Our target is a lipocalin-like domain-containing protein from Sphingobacterium, or possibly one domain of it.

Here is its sequence: MRSISKLLTCLACFVCAGCSKETSNQNRYLEGSYSGKFIVNYKNQDQTFTGDVTVRFKADSFFCTANKNRFPAGGSGTYKIVGDQIIFKDKNIWTADFDWALILNYDYTYSFDGKDLNLSKAPYQNNSYIYKLTKD

We start from this 79-residue minibinder: SFKGLSAKELRQVLKDFLAKVKREIAGGTGDVGASYRYLDEMAIYFYHPISSSISKDDENGKAISATLVRLQELLKAQQ

This is the structural model for those sequences.
């Protein structure tokens, strides 16, 4: 088990009154539920697919909804923020019968202004995978 | 890049990668994150819904799919 809270608890004792209620600092930045659209553009084929999505963040965990057309396929597990990236570690086992980039997994470049959260996966084979989300 | 590989070639690449991952797990070595990203790129290549030229329904395609699932299981168990 990771011991991130032990270090944060020690630091919180010195800066005390304002920090005593919170044990996670980076992951509380996104805390909450976000809804919007997942947008996939297969540019070489001039096709765009869009689906409704909700992504929830709690402590170091995430949950991403799925729909029947797999746009997105979903995902759940842990995440962390590193620079301008969010790195998702999906914990599920998936059948090998669809584009696994439709799973919210691994590295996304993000922008966040406190309300609007946008995620963009680095292109592969001229595809784009974008979440355009707003805090619920 | 996996561009230009036949199904037989891709099957062999995955077989070699599976063997490498098994050795690294047994030896307590390797970079699980890097291996998982490589697996993800392979799956994206193989399952591209529009541009993939590799048949999913023949013996090679089924073997590739089974190997991708096996790799997924091994690597997620290391998390």
């Amino acid at each position: 088990m990771r011991s991130i809270s032990k270090l944060l608890t020690c630091l919180a004792c010195f800066v005390c009154a304002g920090c005593s209620k919170e044990t996670s600092n980076q992951n509380r930045y996104l805390e909450g539920s976000y809804s919007g659209k997942f947008i996939v553009n297969y540019k070489n084929q001039d096709q765009t697919f869009t689906g409704d999505v909700t992504v929830r963040f709690k402590a170091d965990s995430f949950f991403c909804t799925a729909n029947k057309n797999r746009f997105p396929a979903g995902g759940s597990g842990t995440y962390k923020i590193v620079g301008d990236q969010i790195i998702f570690k999906d914990k599920n086992i998936w059948t090998a019968d669809f584009d696994w980039a439709l799973i919210l997994n691994y590295d996304y470049t993000y922008s966040f202004d406190g309300k609007d959260l946008n995620l963009s996966k680095a292109p592969y084979q001229n595809n784009s995978y974008i979440y355009k989300l707003t805090k619920d | 890049s996996f561009k230009g590989l036949s199904a037989k070639e891709l099957r062999q690449v995955l077989k070699d990668f599976l063997a490498k991952v098994k050795r690294e797990i047994a030896g307590g070595t390797g970079d699980v994150g890097a291996s998982y990203r490589y697996l993800d790129e392979m799956a994206i290549y193989f399952y591209h819904p529009i541009s993939s030229s590799i048949s999913k329904d023949d013996e090679n395609g089924k073997a590739i799919s089974a190997t991708l699932v096996r790799l997924q299981e091994l690597l997620k168990a290391q998390q």

The site consists largely of target loops, especially the stretch from Lys91 to Asp99, along with a helical segment holding Trp100 and parts of nearby strands. Every structure and binding effect I describe is computed, and none has been measured. We compare each mutant with the parent, meaning the best design up to that point. Mutations are always in the binder.

## Mutant 1

We begin in helix 3, with glutamine 72 to valine. The starting design has no reliable placement on the target, so I cannot say what the glutamine touches. The predicted outcome, relative to the parent, is a loss. The mutant's placement is also uncertain, leaving no contacts to explain it.

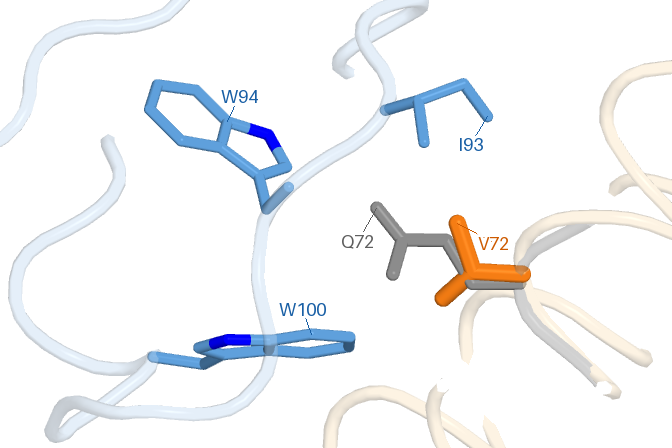
Glutamine 72 to valine near target Ile93, Trp94 and Trp100, with the old binder overlaid on the new pose, the old side chain gray, the new one orange and target residues blue. The close-ups each come from a single predicted structure, whose polar contacts are dashed; the description keeps to bonds found in a majority of the models.

## Mutant 2

Next is serine 51 to leucine, in helix 2, again with no known contacts. Should we adopt it, the target is expected to be held more weakly. Neither version docks convincingly, so the cause stays open.

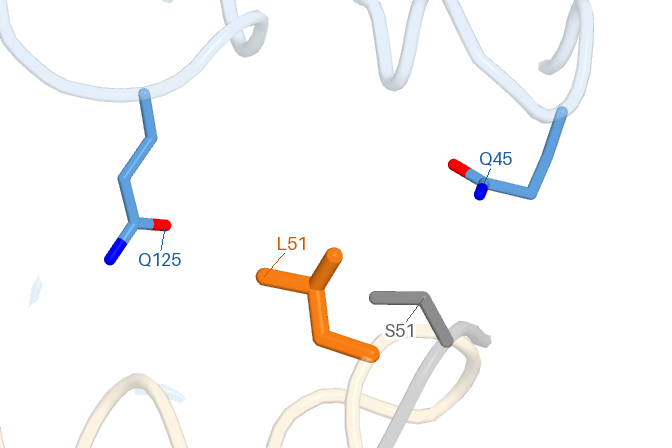
Serine 51 to leucine, with target Gln45 and Gln125.

## Mutant 3

Now take lysine 76 to glycine, in helix 3, where the lysine's partners are likewise unknown. It is worth a look because it impairs predicted binding. The binder still has no clear placement, though glycine may loosen the helix.

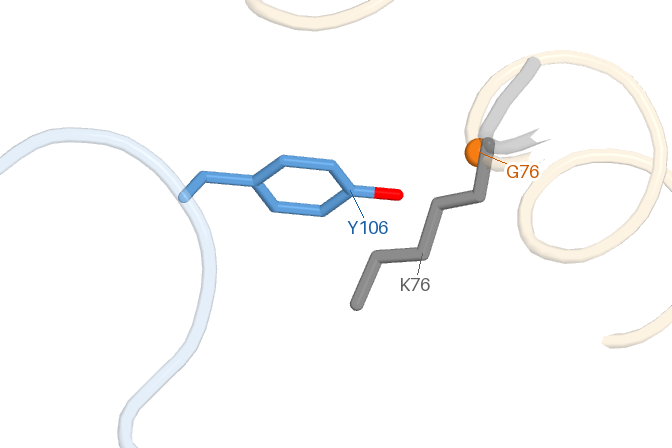
Lysine 76 to glycine, with target Tyr106 and the old binder overlaid on the new pose.

## Mutant 4

Glycine 61 to tyrosine also alters a helix 3 residue whose contacts we cannot assign. The prediction is a far tighter binder, and this becomes the parent. We now have a credible complex, in which Tyr61 just grazes target Ala96 and Asp97. So little contact hardly explains the gain; perhaps replacing a flexible glycine steadies the helix.

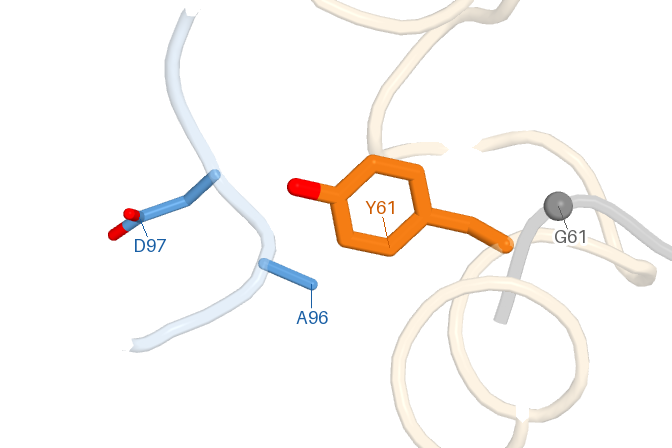
Glycine 61 to tyrosine, with target Ala96 and Asp97.

## Mutant 5

Consider glutamine 72 to lysine. In this parent, the glutamine rests against target Ile93, Trp94 and Trp100 and hydrogen bonds to the Trp94 backbone. The mutant's modelled grip is far looser, and its placement becomes unreliable. Lysine probably cannot reproduce the neutral amide's bonding geometry, and it brings a charge among hydrophobic side chains.

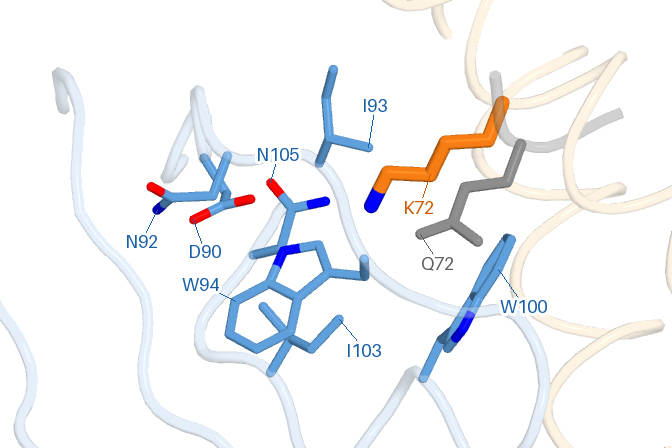
Glutamine 72 to lysine, with target residues including Ile93, Trp94 and Trp100.

## Mutant 6

What about glutamine 72 to tyrosine, with the same packing and backbone bond as our starting point? Against the parent, the computed result is a large loss. No dependable complex emerges. Tyrosine can hydrogen bond, but its rigid ring likely puts the polar group out of position.

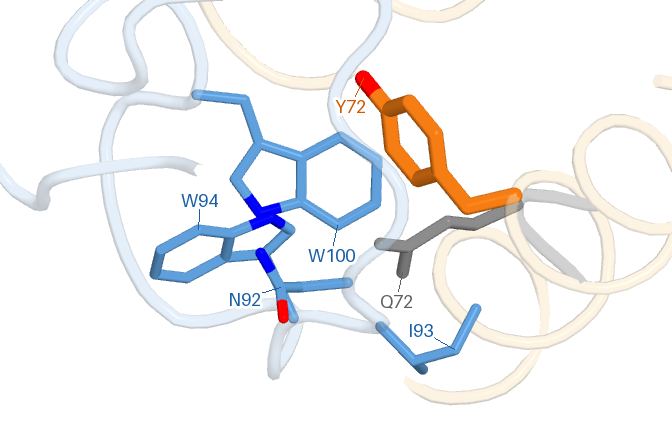
Glutamine 72 to tyrosine, overlaid on the parent's pose, with target Asn92, Ile93, Trp94 and Trp100.

## Mutant 7

In helix 2, alanine 43 to glycine removes a methyl group that lies against target Trp100. With this mutation, the target is predicted to be held about equally tightly, and the parent stays. Gly43 only brushes Trp100, but binder Ile44 now meets that ring, while binder Arg37 and Asp40 reach target Tyr106. These additions may offset the missing methyl.

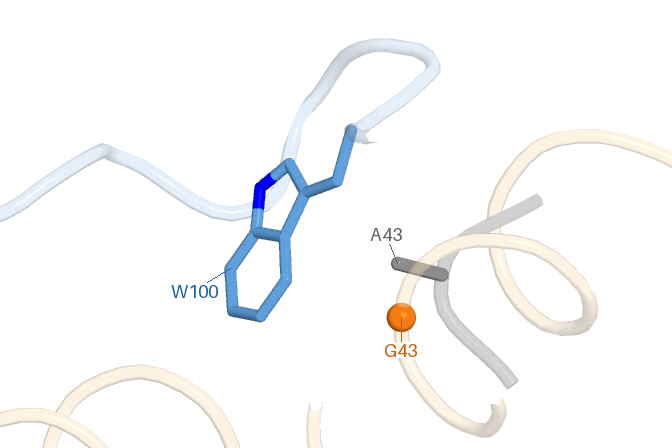
Alanine 43 to glycine, with target Trp100.

## Mutant 8

Leucine 39 to asparagine changes another helix 2 residue that leans on target Trp100. This one deserves attention because it severely impairs modelled binding. The binder no longer settles into a clear position. A shorter, polar side chain is presumably a poor partner for the broad tryptophan ring.

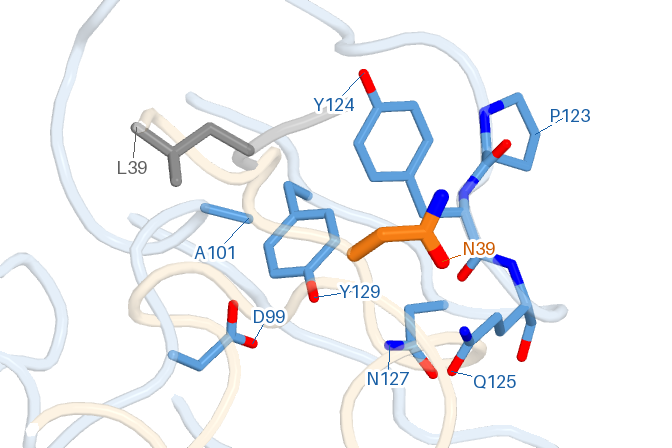
Leucine 39 to asparagine, overlaid on the parent's pose, with target residues including Asp99, Ala101 and Tyr124.

## Mutant 9

Glutamine 72 to isoleucine takes us back to the residue bonded to the target's Trp94 backbone. The mutant is predicted to bind far more loosely than the parent, and its docking is uncertain. Isoleucine offers hydrophobic surface but no side-chain hydrogen bond. Together with lysine and tyrosine, it suggests that this spot needs both glutamine's shape and its amide.

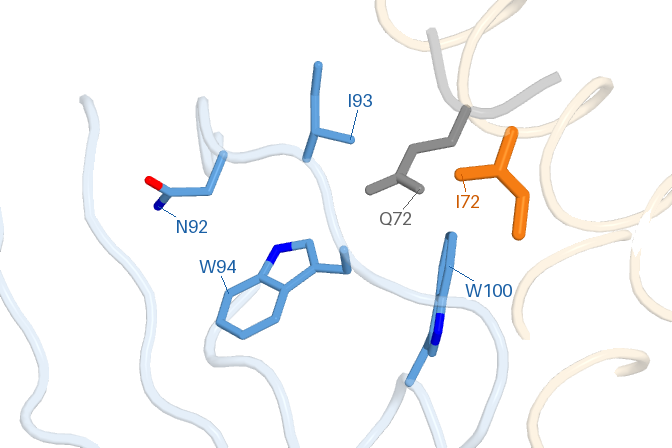
Glutamine 72 to isoleucine, with target Asn92, Ile93, Trp94 and Trp100.

## Mutant 10

Tyrosine 36 to leucine replaces a helix 2 residue that makes no consistent contact with the target. The computed grip is far tighter than before, so we carry Leu36 forward alongside Tyr61. The leucine only skims target Tyr106, but binder Arg37 and Asp40 now press against that ring, and binder Lys76 gains a hydrogen bond to the target's Asp90 backbone. My reading is that a smaller side chain lets the binder seat better.

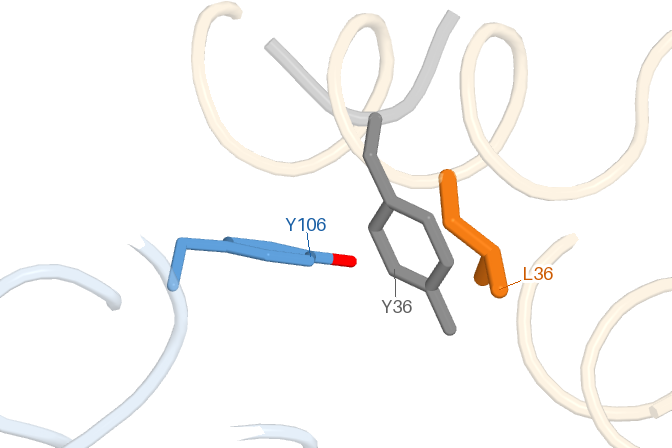
Tyrosine 36 to leucine, with target Tyr106.

## Mutant 11

Next comes tyrosine 47 to threonine, in helix 2. The tyrosine lies along target Ala96, Asp97 and Phe98, hydrogen bonds to the Ala96 backbone, and shares a backbone-to-backbone bond with Asp99. The predicted outcome is a wash, so we keep the parent.

Thr47 still touches Ala96 and Phe98 and bonds to the Phe98 backbone. Elsewhere, binder Ile50 leaves target Phe49, and binder Ser65 loses its bond to the Ala96 backbone. Threonine's own hold on the loop may compensate.

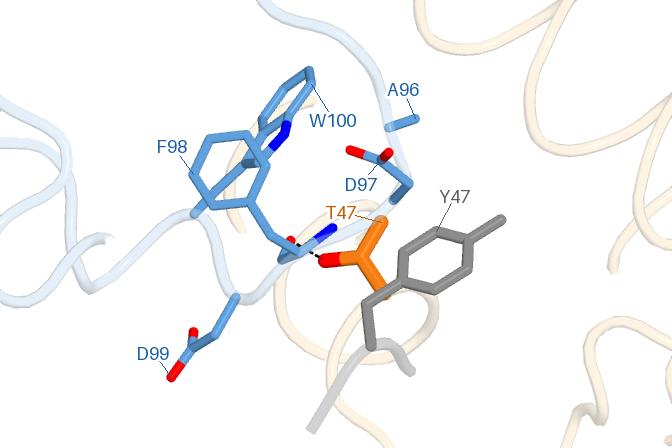
Tyrosine 47 to threonine, with target Ala96 through Trp100.

## Mutant 12

Leucine 68 to histidine concerns a helix 3 residue resting on target Ala96. Were we to adopt it, the expected hold on the target would be far weaker. Yet His68 touches both Ala96 and Trp100. Binder Asp40 also reaches Trp100 and binder Lys76 meets target Asn92, although binder Val69 leaves target Thr95. Added contact need not help: partly burying a polar ring may cost more than it returns.

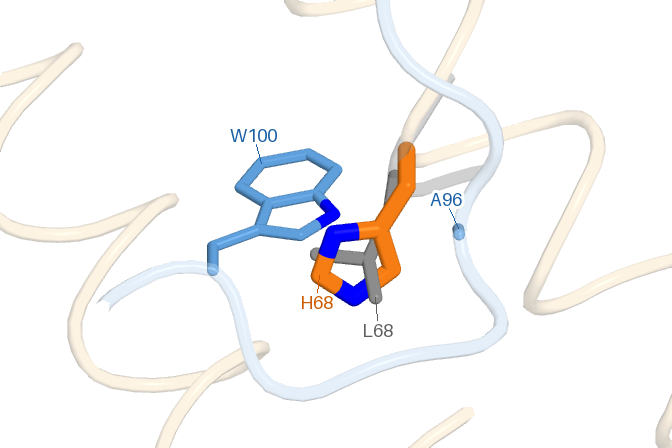
Leucine 68 to histidine, with target Ala96 and Trp100.

## Mutant 13

Leucine 39 to tyrosine revisits a partner of target Trp100. It is instructive because predicted binding falls sharply. The mutant cannot be placed reliably. Since asparagine also fares badly, I infer that this position suits a nonpolar side chain of about leucine's size.

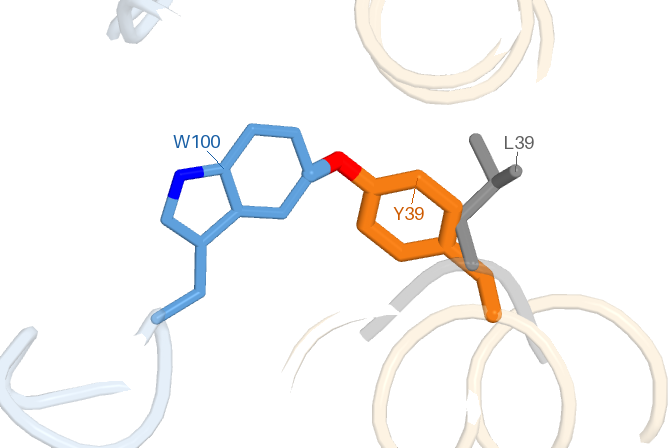
Leucine 39 to tyrosine, with target Trp100.

## Mutant 14

Next door, aspartate 40 to leucine changes a residue lying against target Tyr106. The calculation gives a far looser binder than the parent, with no trustworthy placement. Aspartate's compact size or its charge may matter, but the contacts do not tell us which.

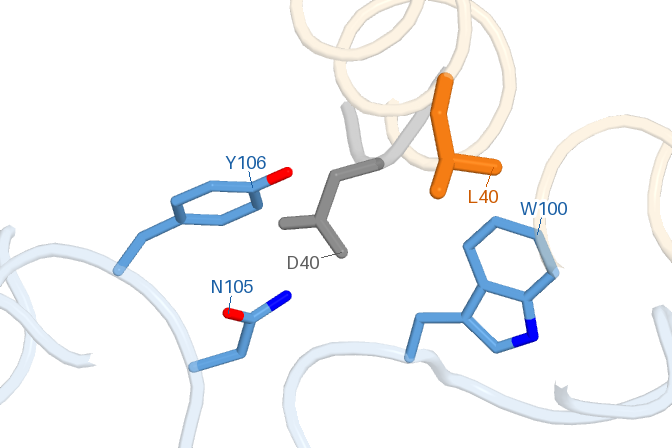
Aspartate 40 to leucine, overlaid on the parent's pose, with target Trp100, Asn105 and Tyr106.

## Mutant 15

Further along helix 2 is proline 49 to asparagine. The proline sits against target Tyr42. This mutant's modelled grip is far tighter, and it becomes the parent.

Asn49 hydrogen bonds to target Tyr124 and Gln125, while binder His48 now touches and hydrogen bonds to target Asp99. Binder Tyr47 comes to rest on Asp99, giving up its backbone bond there and its contacts with Ala96. The gain plausibly comes from an amide that bonds as proline cannot, together with a less constrained backbone that lets its neighbours adjust.

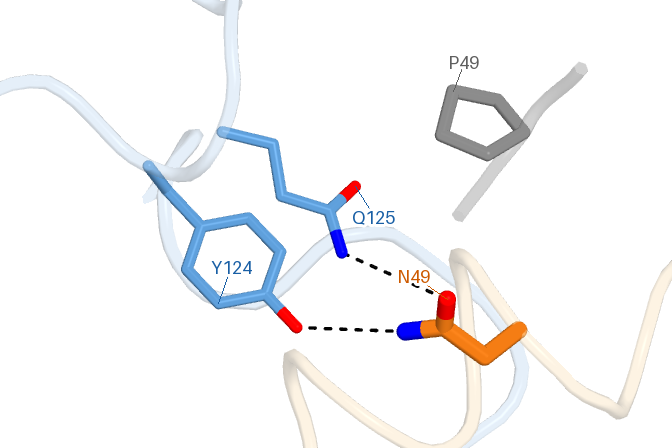
Proline 49 to asparagine, with target Tyr124 and Gln125 and the old binder overlaid on the new pose.

## Mutant 16

Now consider lysine 76 to arginine. The lysine forms a salt bridge with target Asp90, bonds to the Asp90 and Asn92 backbones, and touches Ile93. Compared with the parent, the predicted result is a draw, and lysine stays. Arginine keeps those interactions and adds contact with target Lys91. Meanwhile, the backbone of binder Arg37 bonds to target Tyr106, and binder Glu73 leaves Ile93. Either long, positive side chain seems to serve.

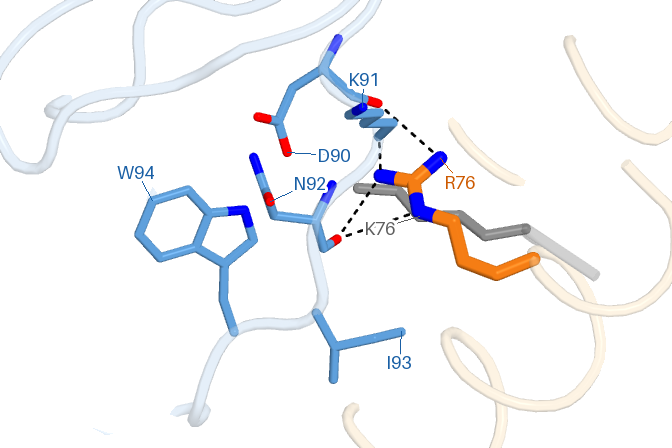
Lysine 76 to arginine, with target Asp90 through Trp94.

## Mutant 17

Leucine 36 to phenylalanine alters the residue that skims target Tyr106. Should we take it, the target is predicted to be held far more weakly. Phe36 actually makes fuller contact with Tyr106, so contact alone does not explain this. Both tyrosine and phenylalanine trail leucine here, suggesting that an aromatic ring is too bulky or rigid.

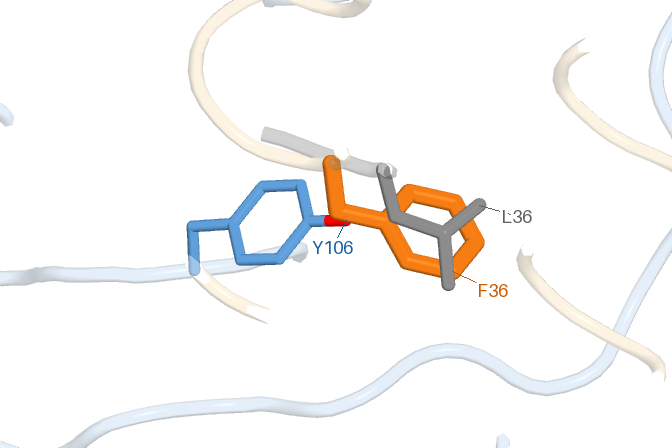
Leucine 36 to phenylalanine, with target Tyr106.

## Mutant 18

Tyrosine 61 to tryptophan enlarges the ring that grazes target Ala96 and Asp97. It merits a look because predicted binding hardly moves, and the parent stays. Trp61 lies against Asp97 without evident benefit. That fits the idea that replacing glycine matters more than the choice of ring.

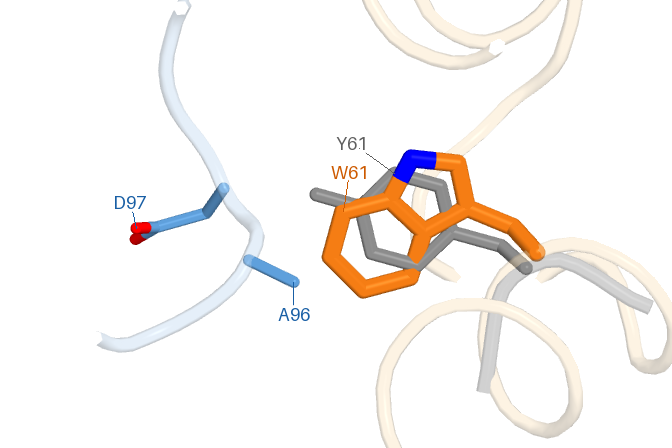
Tyrosine 61 to tryptophan, with target Ala96 and Asp97.

## What the target asks of a binder

The best design in this series combines tyrosine 36 to leucine, proline 49 to asparagine and glycine 61 to tyrosine. It is predicted to bind far better than the start, with a confidently modelled interface.

Its sequence is: SFKGLSAKELRQVLKDFLAKVKREIAGGTGDVGASLRYLDEMAIYFYHNISSSISKDDENYKAISATLVRLQELLKAQQ

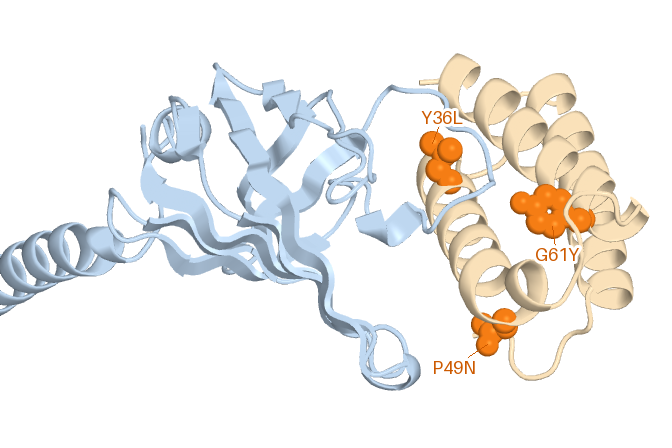
The whole final complex, with the target pale blue, the binder pale orange and the side chains that differ from the start as orange spheres.

The predictions favor two helices sharing the work around target Trp100. From helix 2, binder Leu39, Ala43 and Ile44 give that ring a nonpolar surface. Binder Arg37 and Asp40 meet target Tyr106, with Arg37 also forming a salt bridge to target Asp107, and a modest aliphatic side chain is preferred beside them at position 36. Further along, hydrogen bonding is favored: binder His48 engages target Asp99 and Asn127, and binder Asn49 engages target Tyr124 and Gln125.

On helix 3, the predictions favor leucine at 68 against target Ala96, glutamine at 72 for the target's Trp94 backbone, and a long positive side chain at 76 for target Asp90. They tolerate glycine at 43, threonine at 47, and either tyrosine or tryptophan at 61.

They advise against aromatic rings at 36, polar or oversized replacements at 39, leucine at 40, proline at 49, glycine at 61, histidine at 68, and every tested substitute for Gln72. Across this site, they favor side chains that match the local shape and polarity over those that simply touch more of the target.